# Tuning an antibody Fv against a Streptomyces SH3 domain-containing protein

Here is our target, an SH3 domain-containing protein from Streptomyces: MFSDGLRLRGGPGAHEPVWGQLYESDTLTVTECQGNWAHVRLEGRSAGGLRDGTVGWSASRYVLPAPVPEISRALPPGC

And here is the starting antibody Fv: VH: QVQLQHSGGGLEQPGGSLRISCAASGFTYNNYAMSWVRQAPGKGLQWVSTIQGDGGIAHYADSVRGRFTVSRDTSKNMVYLQMNSLRVEDTALYYCVKYDSGLDFWGQGTLVTVSS VL: DIQMTQSPATLSVSPGETVTLSCRASQSILDDLAWYRHKAGQAPMILVSGGNTLASGAPARFSGSGYGTEFTLTITSLQSEDFAVYYCLQYNNPGSTFGQGTKVEVK

Backbone model:
């Protein structure tokens, strides 16, 4: 039985089509944000079976670290 | 404002090929998935294909897989549907669609007719 | 592909009535369900996304409900523009799927 994963979507929005699911064990690179959505790239195969290098959009609150002022310049564009 | 302009379309014979296209403006094209949806005469809406905004991955309905190819040209803000091995049942009005949060921008459609 | 089954196929009603349309998925789609109104000669109009979120620009008389496999669209006080065909769309997996549609027609 799977616990619910974080949906990976084809665009920045809740109406956007879902490509698959991301899990806490997955390693991601965040490359940009638009509003409340973050563009991510998988680093390695996901626990849910998505291939290395798969890209898509997820809700940014689940994939960004908590904001800290001293490192905000390191965030991707729009984040 | 989002605008989706169709081109291509027309009449083809079964077994033939046709390419239809959609020019997109008014948004950051690379960020959004684009879809093709069709409606055959007297029938409901049918999803055909979706391509990611960055062009990496495409998905197809079973009825067109292996015959149709969706692609995009980010420098021209274009999405294309190459339709090979056409069948009579591919006759439909084909819409280009952009999804957005709370969204829904549909082009006006282009007609593809496949008949002998 | 996930199958989407709409019911009823056709609904004959009078203006001002309240109606409920149903959409069932062959497997769980969580809340990745949208409703569309399609009037002849026009592009489809989104009404609801996420199962229950009214789309920007959609009239307040529309409301969606459901999660998993069973979803409904309720239209209160039908207006003349609501006599149309309604579609549900799942977008929970790489292949999206429309239901076959429900035609709402004047009695």
């Amino acid at each position: 039985m799977f616990s619910d994963g974080l949906r990976l979507r084809g665009g920045p929005g809740a109406h956007e089509p879902v490509w698959g699911q991301l899990y806490e064990s997955d390693t991601l690179t965040v490359t940009e944000c638009q509003g409340n959505w973050a563009h991510v790239r998988l680093e390695g195969r996901s626990a849910g079976g998505l291939r290395d290098g798969t890209v898509g959009w997820s809700a940014s609150r689940y994939v960004l670290p908590a904001p800290v002022p001293e490192i905000s310049r390191a965030l991707p564009p729009g984040c | 404002q989002v605008q989706l302009q169709h081109s291509g379309g027309g009449l083809e014979q079964p077994g033939g090929s046709l390419r239809i296209s959609c020019a997109a403006s008014g948004f950051t094209y690379n960020n959004y998935a684009m879809s093709w949806v069709r409606q055959a005469p007297g029938k409901g809406l049918q999803w055909v294909s979706t391509i990611q905004g960055d062009g990496g991955i495409a998905h197809y309905a079973d009825s067109v897989r292996g015959r149709f190819t969706v692609s995009r040209d980010t420098s021209k803000n274009m999405v294309y549907l190459q339709m090979n091995s056409l069948r009579v049942e591919d006759t439909a009005l084909y819409y280009c669609v952009k999804y957005d949060s709370g969204l829904d921008f549909w082009g006006q459609g282009t007609l593809v007719t496949v008949s002998s | 592909d996930i199958q989407m089954t709409q019911s009823p196929a056709t609904l004959s009603v009078s203006p001002g009535e309240t109606v409920t349309l149903s959409c069932r998925a062959s497997q769980s789609i969580l809340d990745d369900l949208a409703w569309y109104r399609h009037k002849a000669g026009q592009a489809p109009m989104i009404l609801v996304s996420g199962g229950n979120t009214l789309a920007s620009g959609a009239p307040a008389r529309f409301s969606g409900s459901g999660y998993g496999t069973e979803f409904t669209l309720t239209i209160t006080s039908l207006q003349s523009e609501d006599f149309a065909v309604y579609y549900c769309l799942q977008y929970n997996n790489p292949g999206s799927t429309f239901g076959q549609g429900t035609k709402v027609e004047v009695k």

The site is a target loop running from G10 to V18, flanked by strand residues including R7, R9, W19, E32, Q34 and V55. Heavy-chain CDR-H1 meets target G10, P12, E32 and Q34, while CDR-H2 lies against W19 and V55. CDR-H3 and CDR-L3 share the target's H15 to P17 stretch, and CDR-L1 aspartates pair with R7 and R9.

Numbering runs sequentially along each chain, and we call the best design so far the parent. Every structure and effect here comes from a structural model, so treat each as plausible but untested.

## 1. Light-chain Y91->L

With light-chain Y91->L, predicted binding is weaker. In the parent, this CDR-L3 tyrosine lies along target H15, E16 and P17, hydrogen-bonds to the A14 backbone, and pairs its own backbone with V18. Leucine has neither ring nor hydroxyl, and the complex no longer settles into a reliable pose. In these surroundings, the tyrosine appears to help anchor the loop.

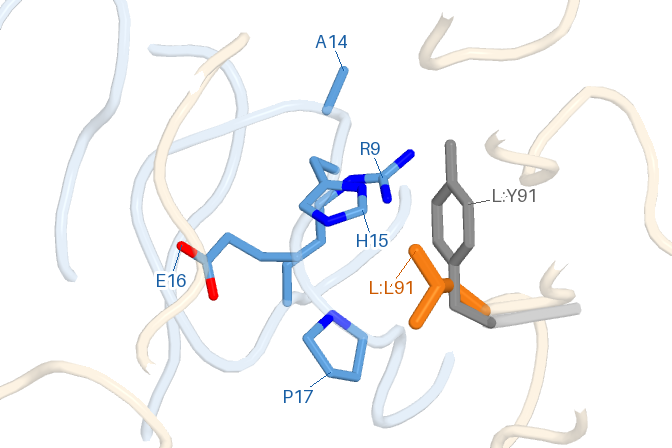
Light-chain Y91->L beside target R9 and A14 to P17, with the old side chain gray, the new one orange and target residues blue. Here and below, any dashes link polar atoms that lie close in one sampled model; the description keeps to bonds found in a majority of the models.

## 2. Heavy-chain Y99->W/D100->E/S101->K and light-chain D31->G

Combining heavy-chain Y99->W/D100->E/S101->K with light-chain D31->G weakens predicted binding. The parent's Y99 rests on target H15, E16 and P17, D100 grazes the loop, and S101 has no lasting contact. All three CDR-H3 side chains grow, while glycine removes D31's salt bridge to target R7. Crowding or the lost charge could matter, but the placement is uncertain and we cannot separate the causes.

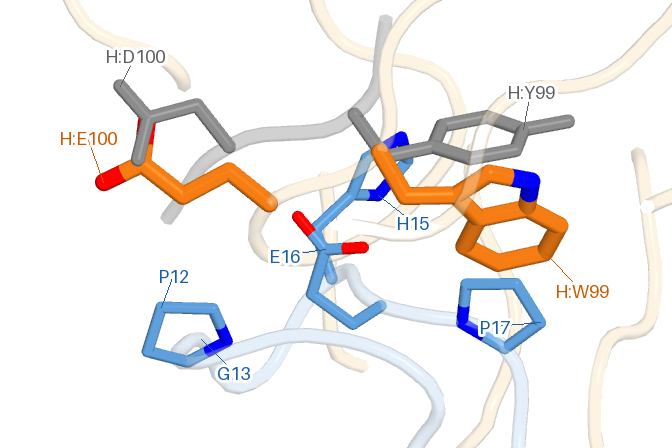
Heavy-chain Y99->W/D100->E laid onto the parent's pose, near target P12, G13, H15, E16 and P17.

## 3. Heavy-chain I57->V/Y99->F and light-chain Y91->L/S96->Y

Predicted binding is stronger with heavy-chain I57->V/Y99->F and light-chain Y91->L/S96->Y, so this becomes the parent. Light-chain Y96 reaches target P17 and V18 and hydrogen-bonds to the V18 backbone, where serine had no stable contact. L91 keeps P17 and the backbone pairing with V18.

On the heavy chain, F99 concentrates on P17, and V57 sits against W19, whereas isoleucine only brushed T54. Heavy-chain K98 also gains a salt bridge to target E16, while N31 and D54 pick up H39 and V55, respectively.

Notice that Y91->L fared poorly alone. Perhaps Y96 replaces its lost aromatic contact, though no single mutation can take the credit.

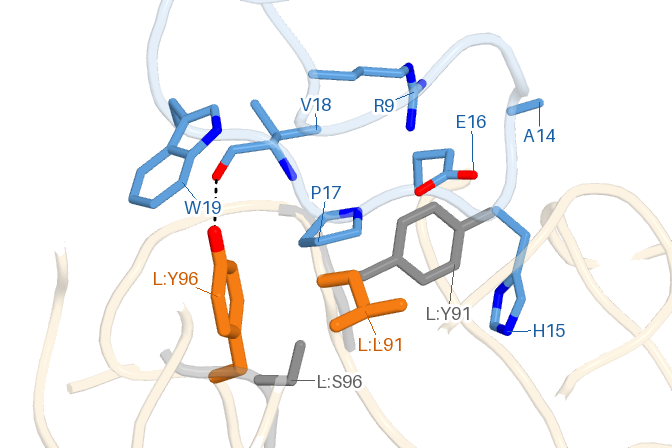
Light-chain Y91->L/S96->Y beside target R9 and A14 to W19.

## 4. Heavy-chain Y32->R

Heavy-chain Y32->R strengthens predicted binding, and we carry it forward. Like the tyrosine, this CDR-H1 arginine lies on target P12 and hydrogen-bonds to Q34. Its long stem and polar tip suit both jobs, but the unchanged contacts do not explain the gain.

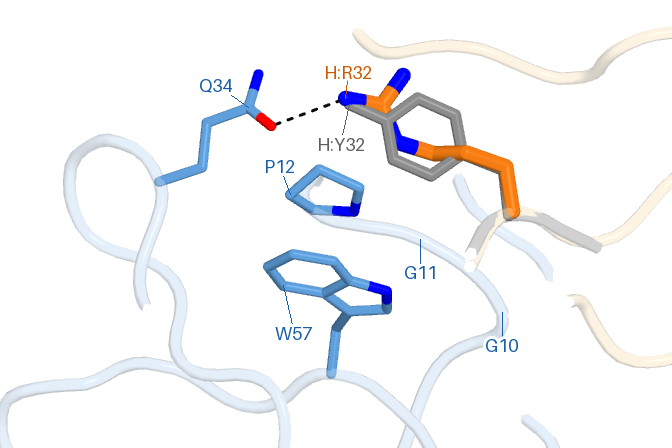
Heavy-chain Y32->R with target G10, G11, P12, Q34 and W57.

## 5. Heavy-chain D100->R

For heavy-chain D100->R, predicted binding is weaker. The aspartate sits near target E16, another negative charge, so a reversal might look attractive. Yet arginine forms no salt bridge and only skims H15. Meanwhile, heavy-chain F99 and D104, which both engage H15 in the current parent, let go of it, and V57 leaves W19. The longer side chain may unsettle CDR-H3.

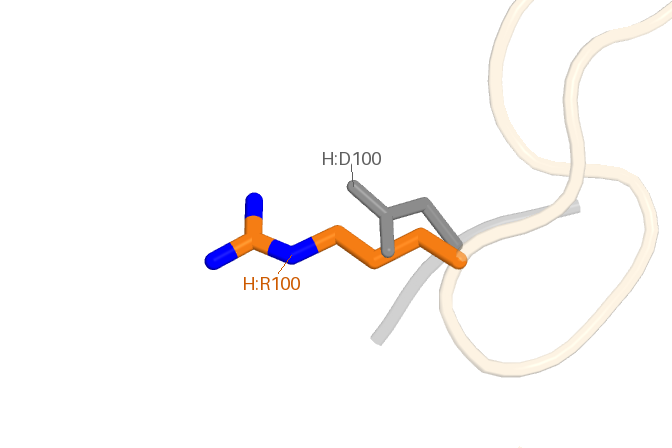
Heavy-chain D100->R, with the parent laid onto the new pose and no target residue close enough to draw.

## 6. Heavy-chain T50->A/D54->E/F99->Y and light-chain N93->L

Heavy-chain T50->A/D54->E/F99->Y with light-chain N93->L makes predicted binding far weaker. In the parent, T50 supports target W19 and F99 touches H15 and P17, while D54 and N93 are peripheral. Alanine offers W19 less surface, and tyrosine adds a hydroxyl beside the loop. No dependable pose emerges, so the cause stays open, especially as the starting design accommodates Y99.

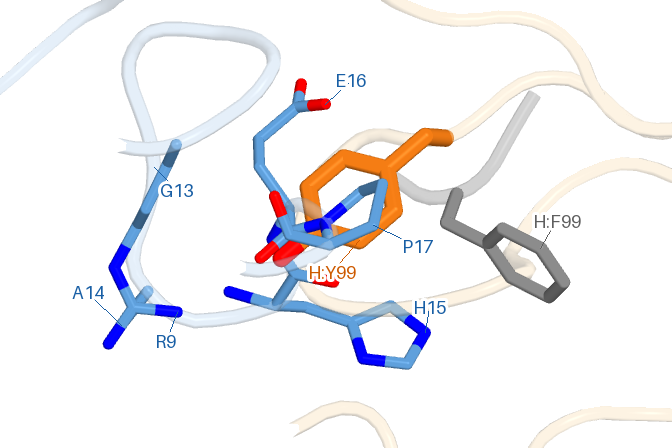
Heavy-chain F99->Y laid onto the parent's pose, near target R9 and G13 to P17.

## 7. Heavy-chain S101->H

Predicted binding is far weaker after heavy-chain S101->H. The serine only skirts target G13, A14 and H15. Histidine hydrogen-bonds to the P12 backbone, leans on H15, and bonds to H15 through its own backbone, while heavy-chain N31 loses target W57. These contacts hardly explain so large a drop. Fitting a ring here may carry a cost in strain or buried polarity.

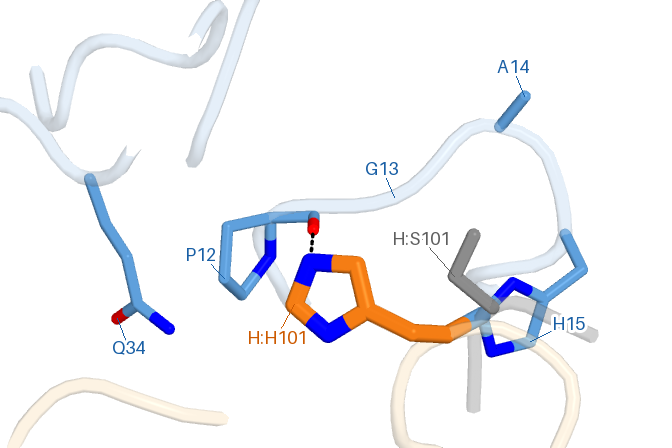
Heavy-chain S101->H with target P12, G13, A14, H15 and Q34.

## 8. Heavy-chain G102->Y

Heavy-chain G102->Y leaves predicted binding much weaker. Neither residue makes lasting contact with the target, yet target H15 loses its packing against heavy-chain F99 and its hydrogen bonds to heavy-chain D104 and light-chain Y36. Glycine probably gives CDR-H3 the room or backbone geometry it needs to hold that histidine.

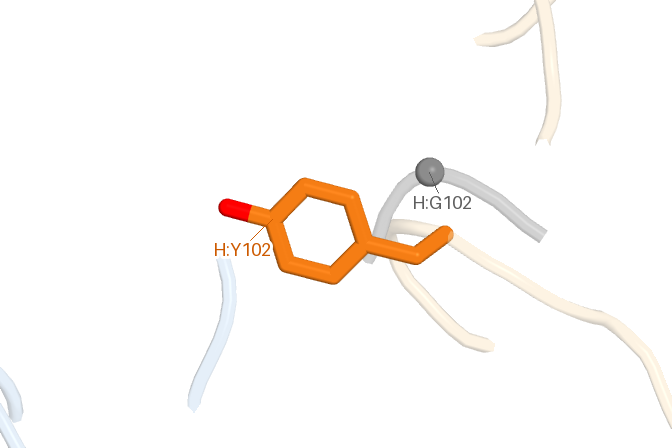
Heavy-chain G102->Y, with no target residue close enough to draw.

## 9. Heavy-chain F99->L

When we make heavy-chain F99->L, predicted binding is far weaker. Phenylalanine presents a flat face to target H15 and P17, and with leucine the model finds no convincing arrangement. Both are hydrophobic, which suggests that the ring's shape matters, as it often does beside histidine and proline.

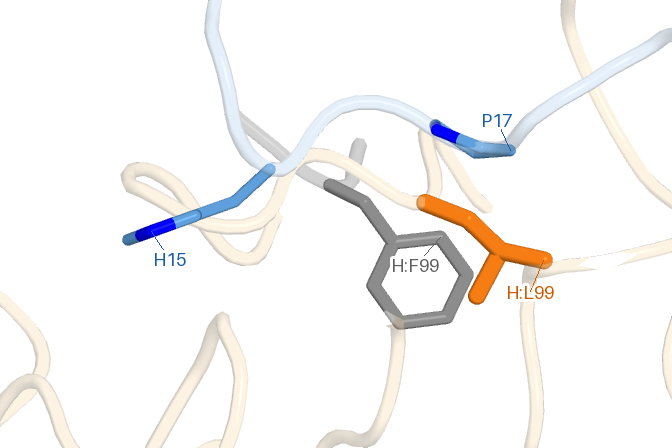
Heavy-chain F99->L beside target H15 and P17.

## 10. Heavy-chain V57->S

Heavy-chain V57->S gives stronger predicted binding and becomes the parent. Valine simply rests against target W19, while serine keeps that contact and adds a hydrogen bond. Tryptophan has a polar NH on its otherwise greasy ring, so a small hydroxyl-bearing side chain in CDR-H2 plausibly suits it better.

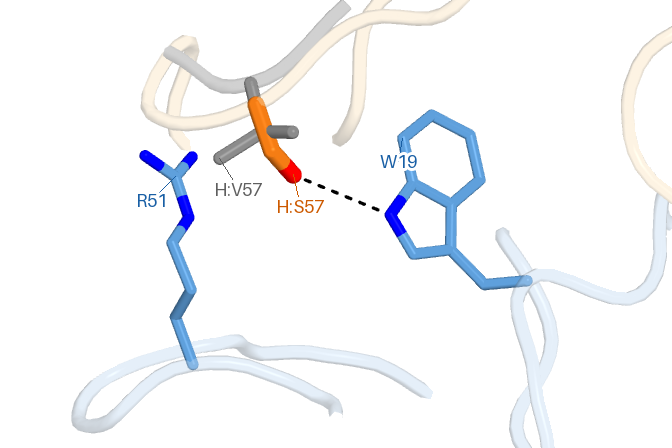
Heavy-chain V57->S with target W19 and R51.

## 11. Light-chain L30->K

Predicted binding is essentially unchanged by light-chain L30->K, and we keep leucine. Both side chains lie against target R7. Lysine also reaches target D4, but brings a positive charge close to R7, so the benefit and the cost may cancel.

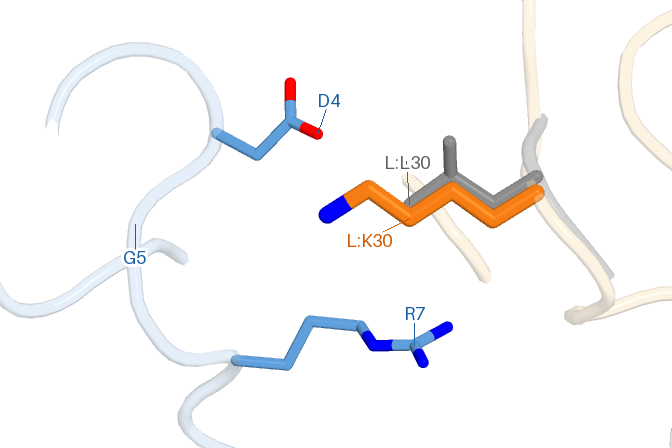
Light-chain L30->K near target D4, G5 and R7.

## 12. Light-chain L91->E

With light-chain L91->E, predicted binding becomes far weaker. Leucine nestles against target H15 and P17, its backbone paired with V18, whereas the glutamate variant has no trustworthy pose. Burying a charge where tyrosine and leucine offer nonpolar surface is probably costly, particularly with target E16 nearby.

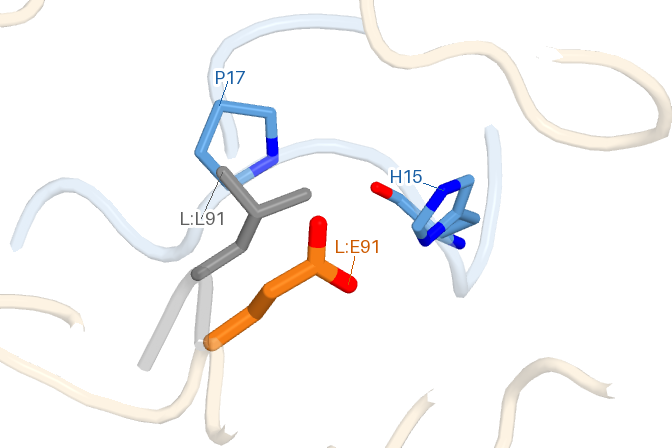
Light-chain L91->E beside target H15 and P17.

## 13. Heavy-chain F99->L

Heavy-chain F99->L, now on the parent carrying S57, again makes predicted binding much weaker. Phenylalanine sits on target H15 here, while leucine merely grazes E16 and P17. H15 trades its hydrogen bonds with heavy-chain D104 and light-chain Y36 for contacts with heavy-chain S101 and light-chain S49 and T53. Heavy-chain S57 also stops packing against W19. The ring seems to help keep H15 in place.

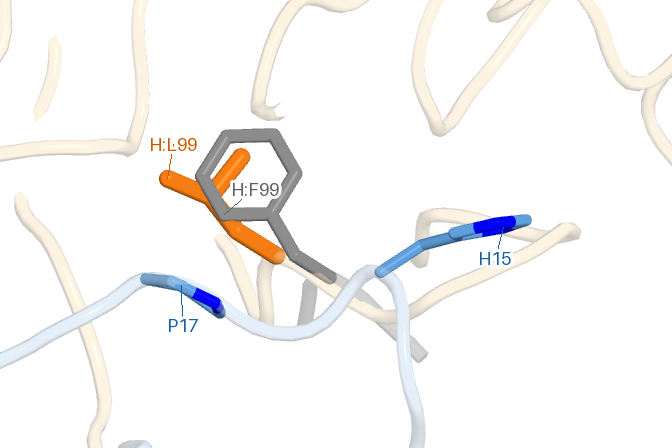
Heavy-chain F99->L in the S57 background, beside target H15 and P17.

## 14. Heavy-chain Y29->S and light-chain N92->H/N93->P/Y96->L

Predicted binding is far weaker for heavy-chain Y29->S with light-chain N92->H/N93->P/Y96->L. Position 29 stays out of contact and 92 remains marginal. L96 keeps target P17 but gives up tyrosine's packing and hydrogen bond at V18. P93 newly touches V18 and W19, yet light-chain P94 loses W19 and L30 loses R7. The missing tyrosine and a reshaped CDR-L3 are both suspects, though neither is isolated.

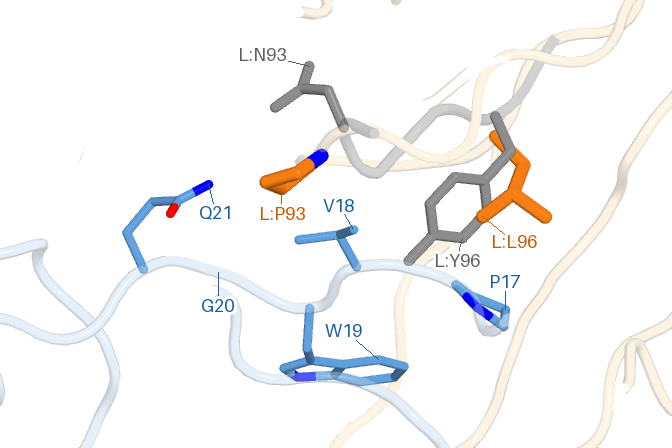
Light-chain N93->P/Y96->L along target P17 to Q21.

## 15. Heavy-chain N30->S

Heavy-chain N30->S leaves predicted binding about level, so the parent stands. Asparagine only brushes target W57, and serine has no persistent contact. Heavy-chain S57 also loses its packing on W19, without evident cost. Position 30 appears to contribute little.

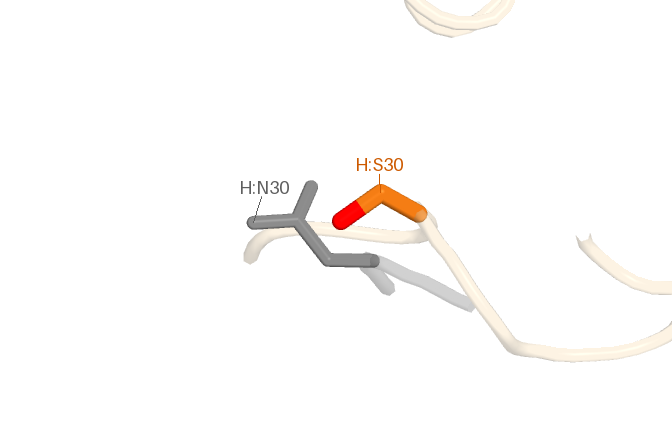
Heavy-chain N30->S, with no target residue close enough to draw.

## 16. Light-chain D32->G

After light-chain D32->G, predicted binding is about the same, and we retain aspartate. That may surprise you, because D32 lies against target R7 and forms salt bridges with R7 and R9, all of which glycine gives up. Light-chain N92 gains a hydrogen bond to R7, which may compensate. Salt bridges also tend to add little where water competes for the charges.

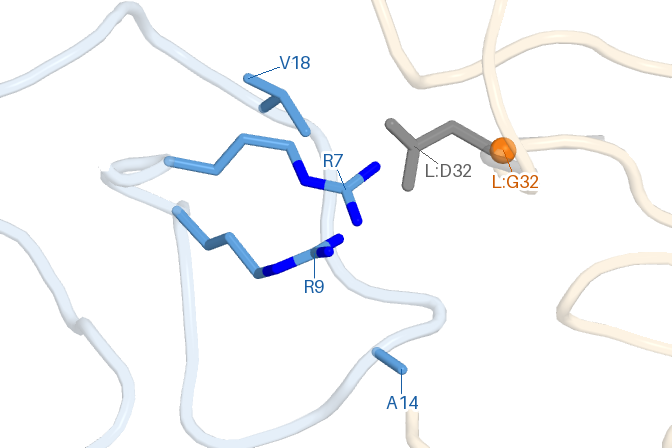
Light-chain D32->G with target R7, R9, A14 and V18.

## 17. Heavy-chain D104->L

Heavy-chain D104->L greatly weakens predicted binding. Aspartate hydrogen-bonds to target H15, which leucine cannot do, and H15 turns to light-chain S49 and T53. Heavy-chain S101 gains a backbone bond to E16, but K98 loses its E16 salt bridge, S57 its hydrogen bond to W19, and Q52 its packing on V55. D104 seems to organize the interface well beyond its own contact.

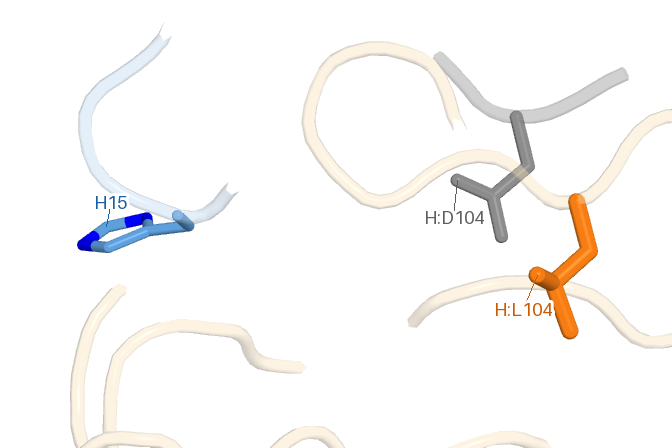
Heavy-chain D104->L beside target H15.

## What this target wants

The best overall is design 10, with a confidently modelled interface and far stronger predicted binding than the start. It carries heavy-chain Y32->R/I57->S/Y99->F and light-chain Y91->L/S96->Y.

Its sequence is: VH: QVQLQHSGGGLEQPGGSLRISCAASGFTYNNRAMSWVRQAPGKGLQWVSTIQGDGGSAHYADSVRGRFTVSRDTSKNMVYLQMNSLRVEDTALYYCVKFDSGLDFWGQGTLVTVSS VL: DIQMTQSPATLSVSPGETVTLSCRASQSILDDLAWYRHKAGQAPMILVSGGNTLASGAPARFSGSGYGTEFTLTITSLQSEDFAVYYCLQLNNPGYTFGQGTKVEVK

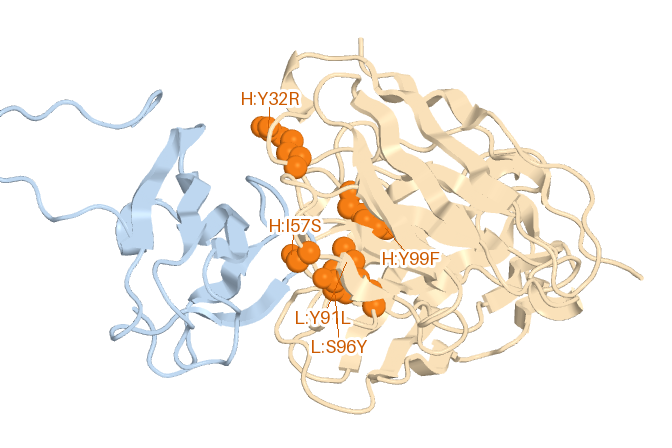
The final complex, with the target pale blue, the binder pale orange and side chains that differ from the start as orange spheres.

Above all, the predictions favor a snug hold on target H15 to V18. That means an aromatic ring at heavy-chain 99, with phenylalanine best supported, and hydrogen bonds to H15 from heavy-chain D104 and light-chain Y36. Heavy-chain K98 pairs with E16, and light-chain L91 works together with Y96 to cover P17 and V18.

On the flanks, they favor arginine at heavy-chain 32 against target P12 and Q34, and serine at heavy-chain 57 beside W19, which heavy-chain T50, Q52 and H59 and light-chain P94 also surround. Heavy-chain 30 and light-chain 30 and 32 each tolerate the substitution tried.

They disfavor bulkier residues at heavy-chain 100 to 102, leucine at heavy-chain 99 or 104, and a negative charge at light-chain 91. In these models, extra contacts count for little when they come at the price of the arrangement around H15.